User: This site on a DUF5348 domain-containing protein from Bacillota mixes an exposed isoleucine and a row of threonines with charged side chains and a histidine-bearing loop. How does a nanobody cover the nonpolar surface while satisfying its polar neighbours?

Target: MKQLVYNRRTDRYVIKGEGDERELHCGSIFEVLLDRQWITTTIEMQWTNGVGTYYLTTRALSLENIVAYKVPVR

Starting nanobody: EVQLVESGGGLVQPGRSLTLSCAASGSTLSGYVMGWYRQAPGKQRELVAAIDDELIFYADSVKGRFTISRDNAKNSIYLQMNSLRPEDTALYYCARSYYDDSSKRYWGQGTQVTVSS

Backbone model:
């Protein structure tokens, strides 16, 4: 089981677990396990007043909740 | 140098179909995320569909109507757009995005799709 983790030093999200680590970049595709189904999403950055904020392109998904509740990803 | 050239846009009536093509040069497609983005007047550019070696993504607004595909032999990706709606009207861009340590996203020049009665 892998989880989404934020690395503050690199300002990147990483999929970690099962002895593996995959760094995500804007445009990366990955899957999130919701309601017993793997849902495909991507990660992007939105810029507002010079501040970049990561978000998931699937509107029903909160990146913060996926991290906080350790929702399985791959 | 990587170059992406989109084609296939045009003016069509609602309910019709179009196929967009994006030919890449200067890079293989394997190991990268390729995507179709669109930008309508007055709106931000948005991701429509993306494909890498393992996965395909679709925006909710196009699921079931659009199909992204990849032909590695032709170094190209495609977007089949069925059941077109006026809200699909936009300038459509092909992009090569990050996959692992890629530091740069490459964009094509765009191809216009206009869906109008």
């Amino acid at each position: 089981m892998k989880q989404l983790v934020y690395n503050r030093r690199t300002d990147r999200y990483v999929i970690k677990g099962e002895g593996d680590e995959r760094e995500l970049h804007c445009g990366s595709i990955f899957e999130v396990l919701l309601d017993r189904q793997w849902i495909t999403t991507t990660i992007e950055m939105q810029w507002t007043n010079g501040v970049g904020t990561y978000y998931l392109t699937t509107r029903a998904l909160s990146l913060e909740n996926i991290v906080a509740y350790k929702v399985p990803v791959r | 140098e990587v170059q992406l050239v989109e084609s296939g846009g045009g003016l069509v009536q609602p309910g019709r179909s179009l196929t967009l093509s994006c030919a890449a040069s200067g890079s293989t497609l394997s190991g990268y995320v390729m995507g179709w983005y669109r930008q309508a007047p007055g709106k931000q550019r948005e991701l429509v569909a993306a494909i890498d070696d393992e996965l395909i993504f679709y925006a909710d607004s196009v699921k079931g109507r659009f199909t992204i595909s990849r032909d590695n032999a032709k170094n190209s990706i495609y977007l089949q757009m069925n059941s077109l709606r006026p809200e699909d009207t936009a300038l459509y861009y092909c992009a090569r995005s990050y996959y692992d340590d890629s530091s740069k996203r490459y964009w094509g020049q765009g191809t216009q799709v206009t869906v109008s009665s």

Advisor: All structures and binding effects here are computed, not measured. Numbering runs sequentially along each chain, without an antibody scheme.

Initially, binder V33 in CDR1 and A50, D52 and L55 in CDR2 surround target I29. Binder F57 covers the threonines, framework L47 meets target T42, and framework Y37 hydrogen-bonds to target E44. CDR3 faces target H25 and C26. Each step edits the working design, the best nanobody so far.

User: What do L55F and I56T do? L55 rests against target I29, F30 and E31, while I56 grazes target T40.

Advisor: The variant is predicted to bind far worse. No reliable pose emerges, so crowding by phenylalanine is only a possibility.

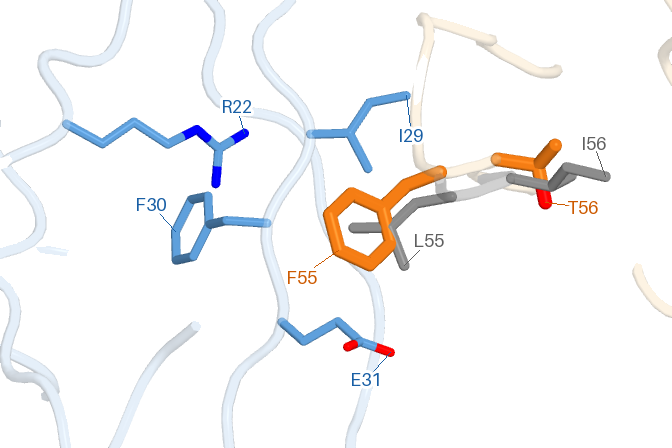
L55F and I56T near target I29, F30 and E31, with old side chains gray, new ones orange and target residues blue. Dashes in these pictures mark polar contacts in a single prediction; the discussion ignores those that don't recur across predictions.

User: And Y98L with R105G? Both contact target C26, and R105 forms a salt bridge with target E44.

Advisor: Predicted binding is much worse, with no dependable placement. Losing the salt bridge plausibly contributes.

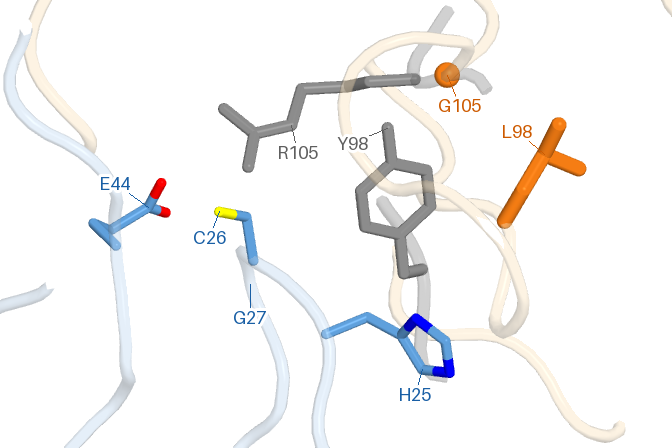
Y98L and R105G beside target C26 and E44.

User: How about D101Y, where the aspartate brushes target H25, plus R105F at that salt bridge?

Advisor: This too is predicted to bind far worse, and its pose is uncertain. Both R105 replacements remove a charge facing target E44, though neither is tested alone.

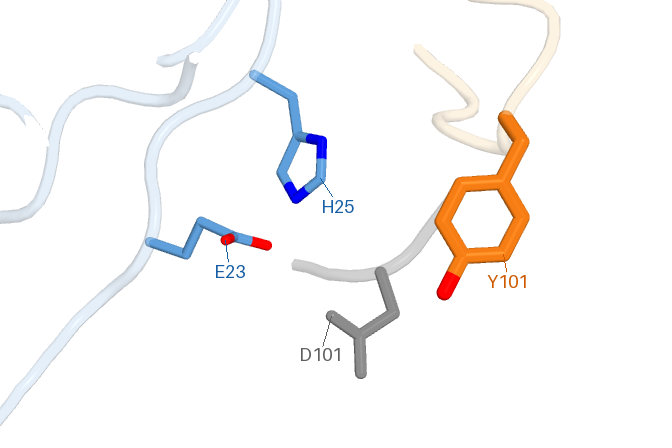
D101Y near target E23 and H25.

User: What about E54R and Y99P? E54 has no lasting contact, and Y99 skims target H25 and S28.

Advisor: The pair is predicted to bind far better and enters the working design. The P99 backbone hydrogen-bonds to target H25, so proline may stiffen CDR3 in a useful shape. R54 sits near the similarly charged target R22, which does not explain a gain.

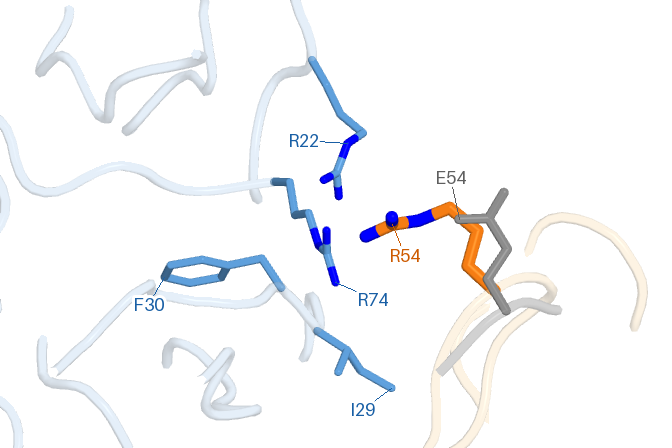
E54R near target R22 and R74.

User: Suppose R54P replaces that arginine near target R22, and L55N the leucine on target I29, F30 and E31?

Advisor: Far worse binding is predicted, without a settled pose. Asparagine may weaken nonpolar packing, or proline may distort CDR2.

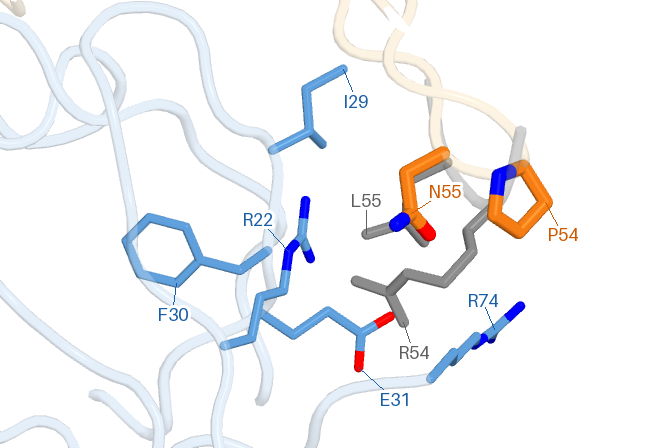
R54P and L55N beside target R22 and I29.

User: What of Y98D and D100G? Both old residues now only brush target H25.

Advisor: The result is predicted to bind better and becomes the working design. Backbone hydrogen bonds join D98 to target H25 and G100 to target R12. Binder P99 now leans on that histidine, and binder D101 forms a salt bridge with that arginine. Glycine may permit a turn that aligns these contacts, but the edits' contributions cannot be separated.

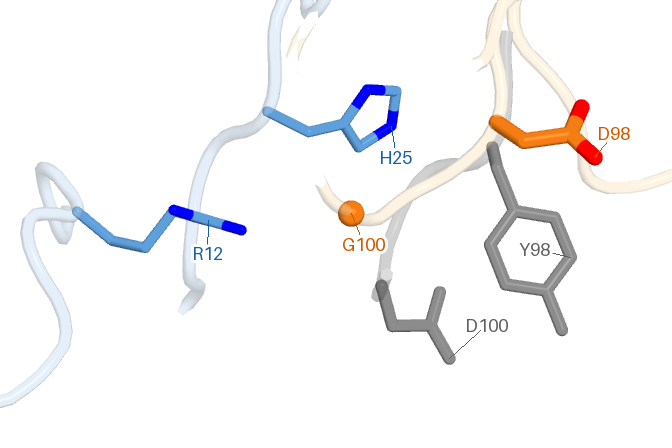
Y98D and D100G near target R12 and H25.

User: And A50I with F57I? A50 touches target I29, and F57 lies across target T40, T41 and T42.

Advisor: Binding is predicted to be far worse, and no trustworthy arrangement appears. Branched isoleucine might overfill position 50 or poorly replace the flat ring.

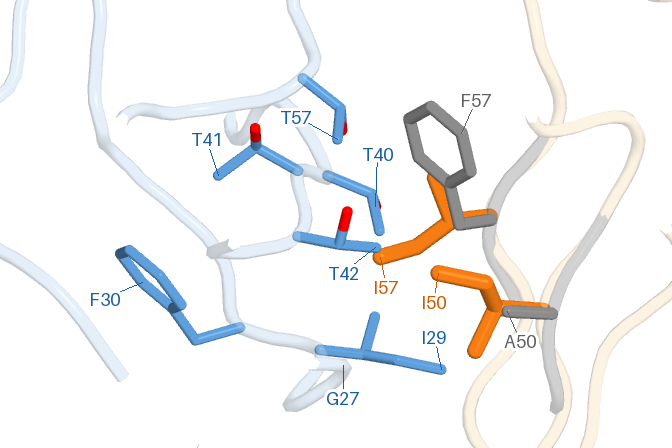
A50I and F57I beside target I29 and T40 to T42.

User: What happens with L55M and G100T? L55 covers target I29 to E31, and G100 hydrogen-bonds to target R12.

Advisor: This one is predicted to bind worse. M55 keeps leucine's partners, while the T100 backbone bonds to target H25. Binder L47 and F57 reach target T57, and binder S102 bonds to target R12, but the P99 packing and D101 salt bridge disappear. Those CDR3 losses may outweigh the gains.

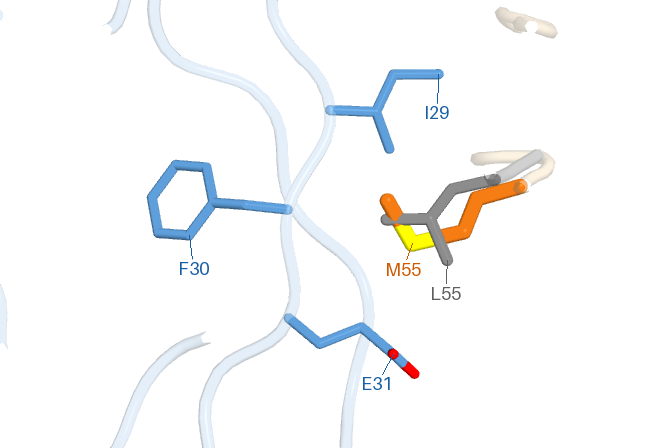
L55M against target I29, F30 and E31.

User: How about L55R at the same patch, with D98Y at the backbone bond to target H25?

Advisor: Much worse binding is expected. R55 touches target I29 but approaches the positive target R22, Y98 lacks a stable contact, and binder D101 loses its salt bridge. Repulsion and a shifted CDR3 could both contribute.

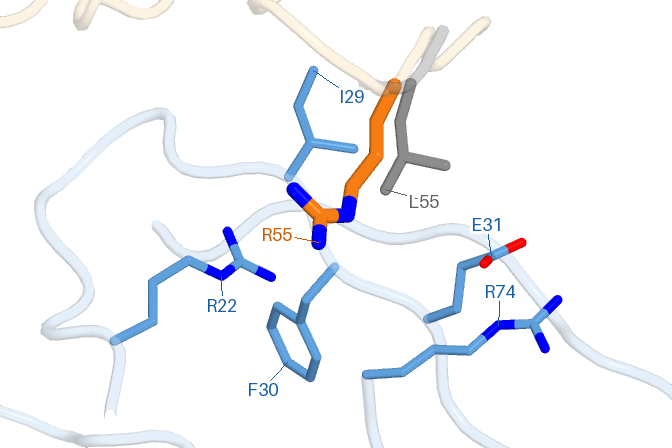
L55R near target R22 and I29.

User: And D52F with F57W? D52 rests on target I29, and F57 on the threonines.

Advisor: They are predicted to make binding far worse. The pose is unresolved, though the larger side chains may simply not fit.

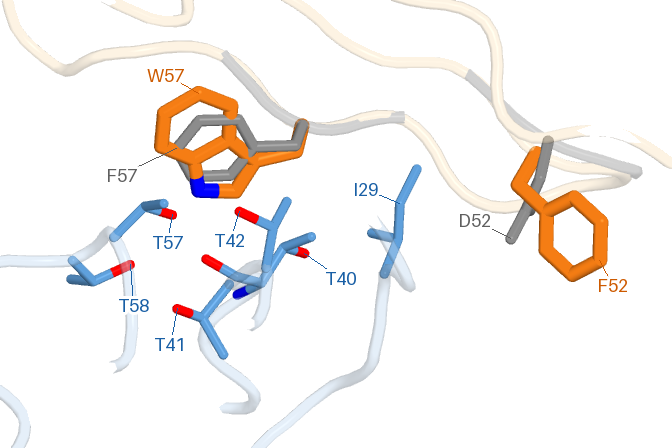
D52F and F57W beside target I29 and T40 to T42.

User: What about I51G and D98K? I51 grazes target I29, and D98 bonds to target H25.

Advisor: The prediction is far worse binding. K98 makes no persistent contact, binder G100 loses target R12, and binder A50 and D52 no longer press against target I29. Glycine may loosen CDR2 while the charge reversal unsettles CDR3.

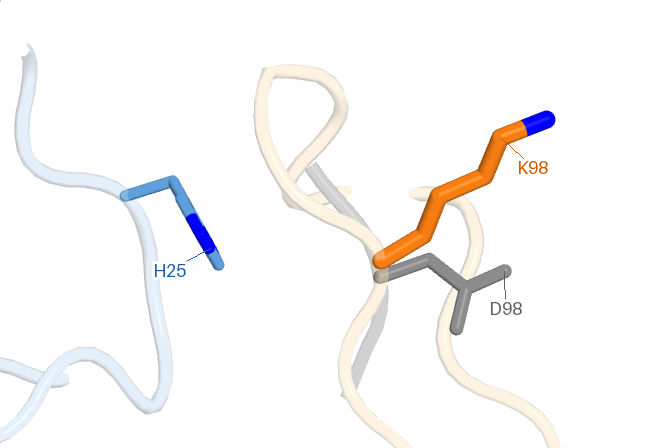
D98K near target H25.

User: Suppose L55R comes with D98G, at those contacts with target I29 to E31 and H25?

Advisor: That combination is predicted to bind far worse. R55 again nears target R22, while G98 only skims target H25 and P99 stops packing there. Extra loop flexibility may compound the repulsion.

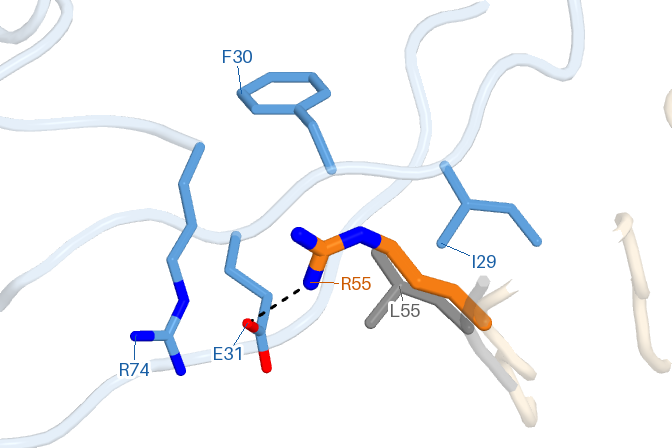
L55R beside target I29, F30 and E31.

User: And I56F with S97D? I56 lightly touches target T40, and S97 skims target H25, C26 and G27.

Advisor: Modelled binding is far worse, with no convincing pose. The faint original contacts do not explain why.

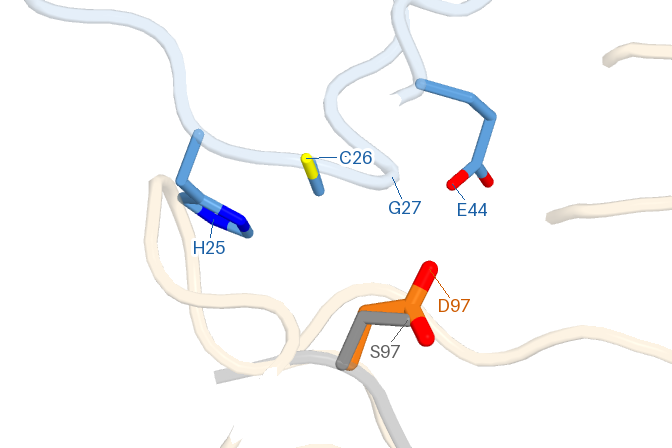
S97D near target H25, C26 and E44.

User: What do F57Y and P99D change? F57 covers the threonines, and P99 leans on target H25.

Advisor: The variant is predicted to bind worse. Y57 keeps the threonines and adds a hydrogen bond to target T57, while D99 still meets the histidine. The contacts offer no clear cause, though losing proline's rigidity might matter.

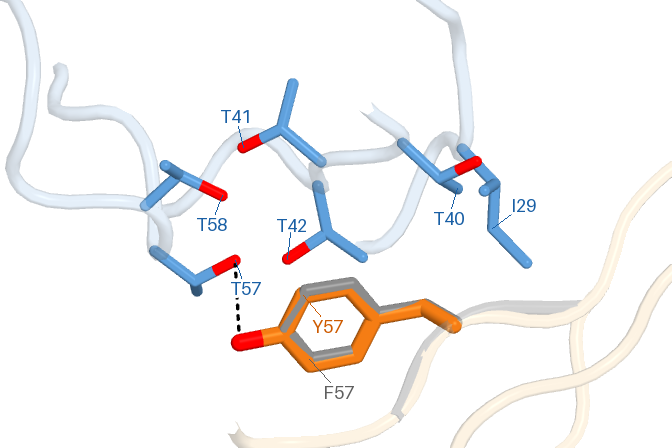
F57Y beside target T40 to T42 and T57.

User: How about L55R with P99N, changing the residues on target I29 to E31 and H25?

Advisor: Worse binding is predicted. R55 hydrogen-bonds to the target I29 backbone but sits near target R22. The N99 backbone bonds to target H25, and binder D101 loses its salt bridge. The drop is smaller than when L55R accompanies D98 edits, hinting that position 98 is more sensitive.

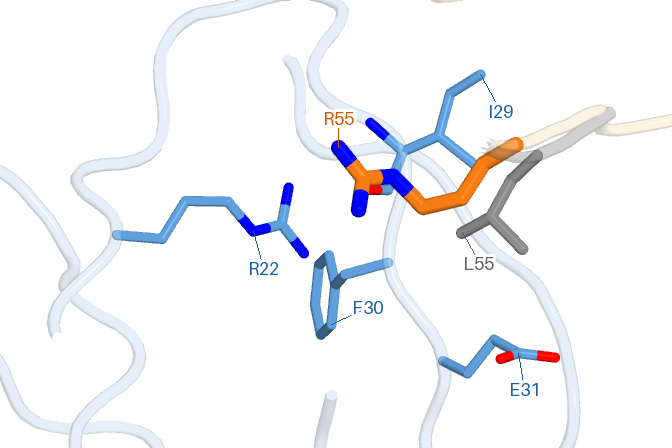
L55R near target R22, I29 and F30.

User: And P99Q with S102I? P99 rests on target H25, while S102 has no regular partner.

Advisor: This pair is predicted to bind worse. Q99 holds the histidine, and I102 nestles against target R12, H25, C26 and Y54. The added packing may not repay the loss of proline and of binder D101's salt bridge.

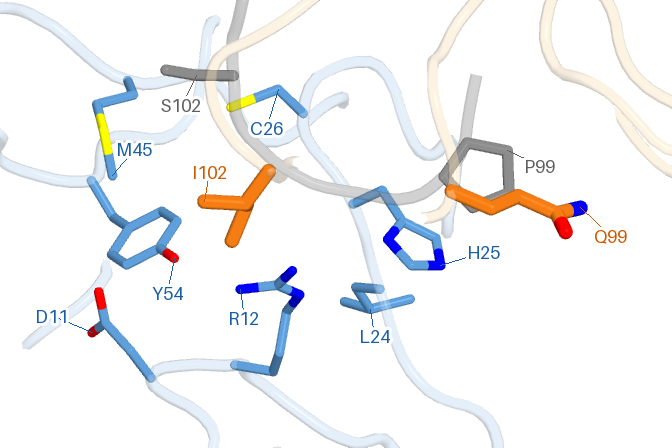
P99Q and S102I near target R12, H25 and Y54.

User: What of D98S and G100K, where the backbones bond to target H25 and R12 respectively?

Advisor: Predicted binding becomes far worse. S98 only grazes the histidine, K100 finds no steady partner, and binder D101's salt bridge goes. A more positive loop probably suits target R12 poorly.

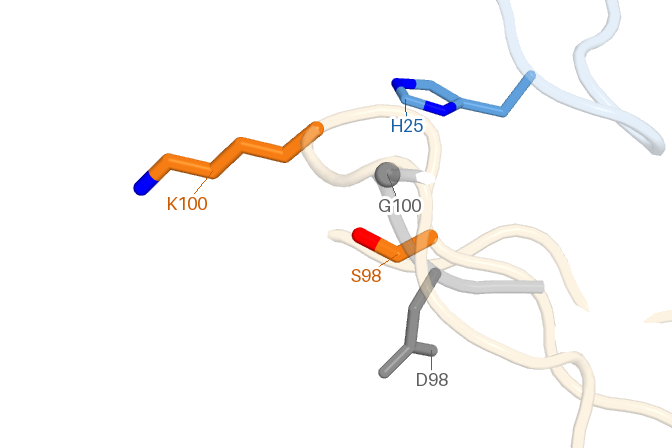
D98S and G100K near target H25.

User: And D52Y with G100W? D52 touches target I29, and G100 bonds to target R12.

Advisor: The variant is expected to bind far worse and cannot be placed reliably. Either ring might obstruct a close fit.

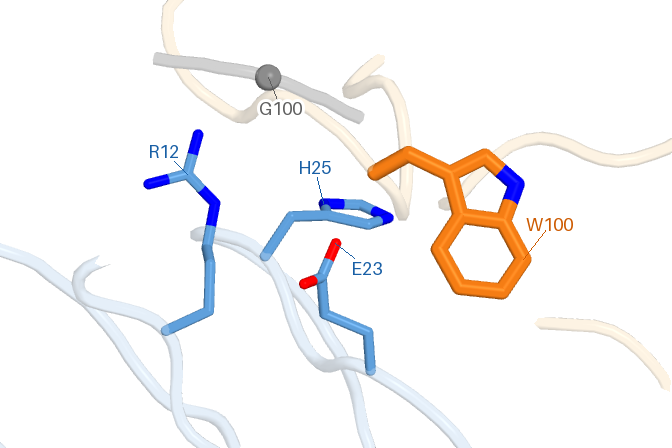
G100W near target R12 and H25.

User: What about R54W with D98S? R54, near target R22, hydrogen-bonds to the target R74 backbone in the working design, and D98 bonds to target H25.

Advisor: Far worse binding is predicted. W54 has no lasting contact, S98 merely brushes the histidine, and binder D101 loses its salt bridge. Both D98S variants share that loss, suggesting that aspartate helps position the loop.

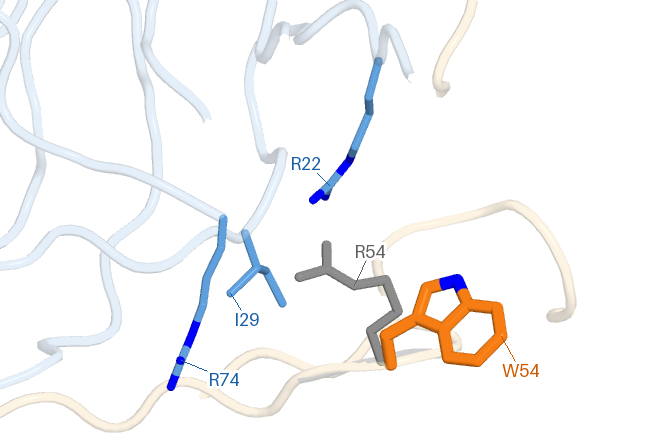
R54W near target R22 and R74.

User: Which design is best overall?

Advisor: The one carrying E54R, Y98D, Y99P and D100G is predicted to bind far better than the start, with a confidently modelled interface.

Its sequence: EVQLVESGGGLVQPGRSLTLSCAASGSTLSGYVMGWYRQAPGKQRELVAAIDDRLIFYADSVKGRFTISRDNAKNSIYLQMNSLRPEDTALYYCARSDPGDSSKRYWGQGTQVTVSS

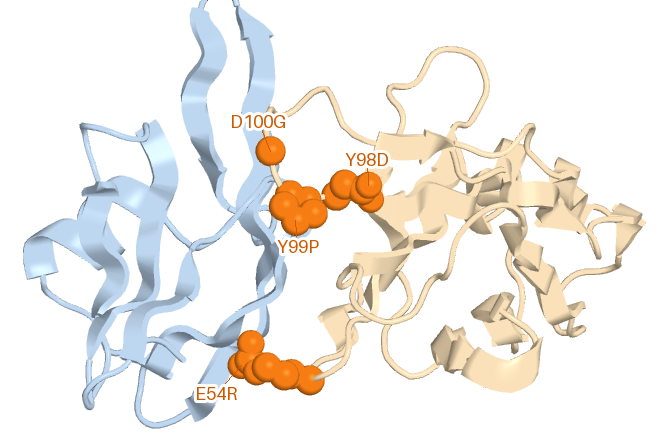
The whole complex, with target pale blue, binder pale orange and side chains differing from the start as orange spheres.

User: So what does this target want from a binder?

Advisor: Because the edits come in pairs, individual preferences are inferences. The predictions favor compact binder residues V33, A50 and D52 around target I29, with leucine at 55, phenylalanine at 57 over the threonines and L47 alongside. They favor keeping binder Y37 and R105 as polar partners for target E44, and binder R54 within reach of the target R74 backbone.

In CDR3, they favor an acidic, precisely shaped loop, with D98 and P99 at target H25, and G100 and D101 at target R12. They disfavor extra bulk around target I29, positive charge at binder positions 55, 98 or 100, and trading the loop's salt bridge for extra contacts elsewhere.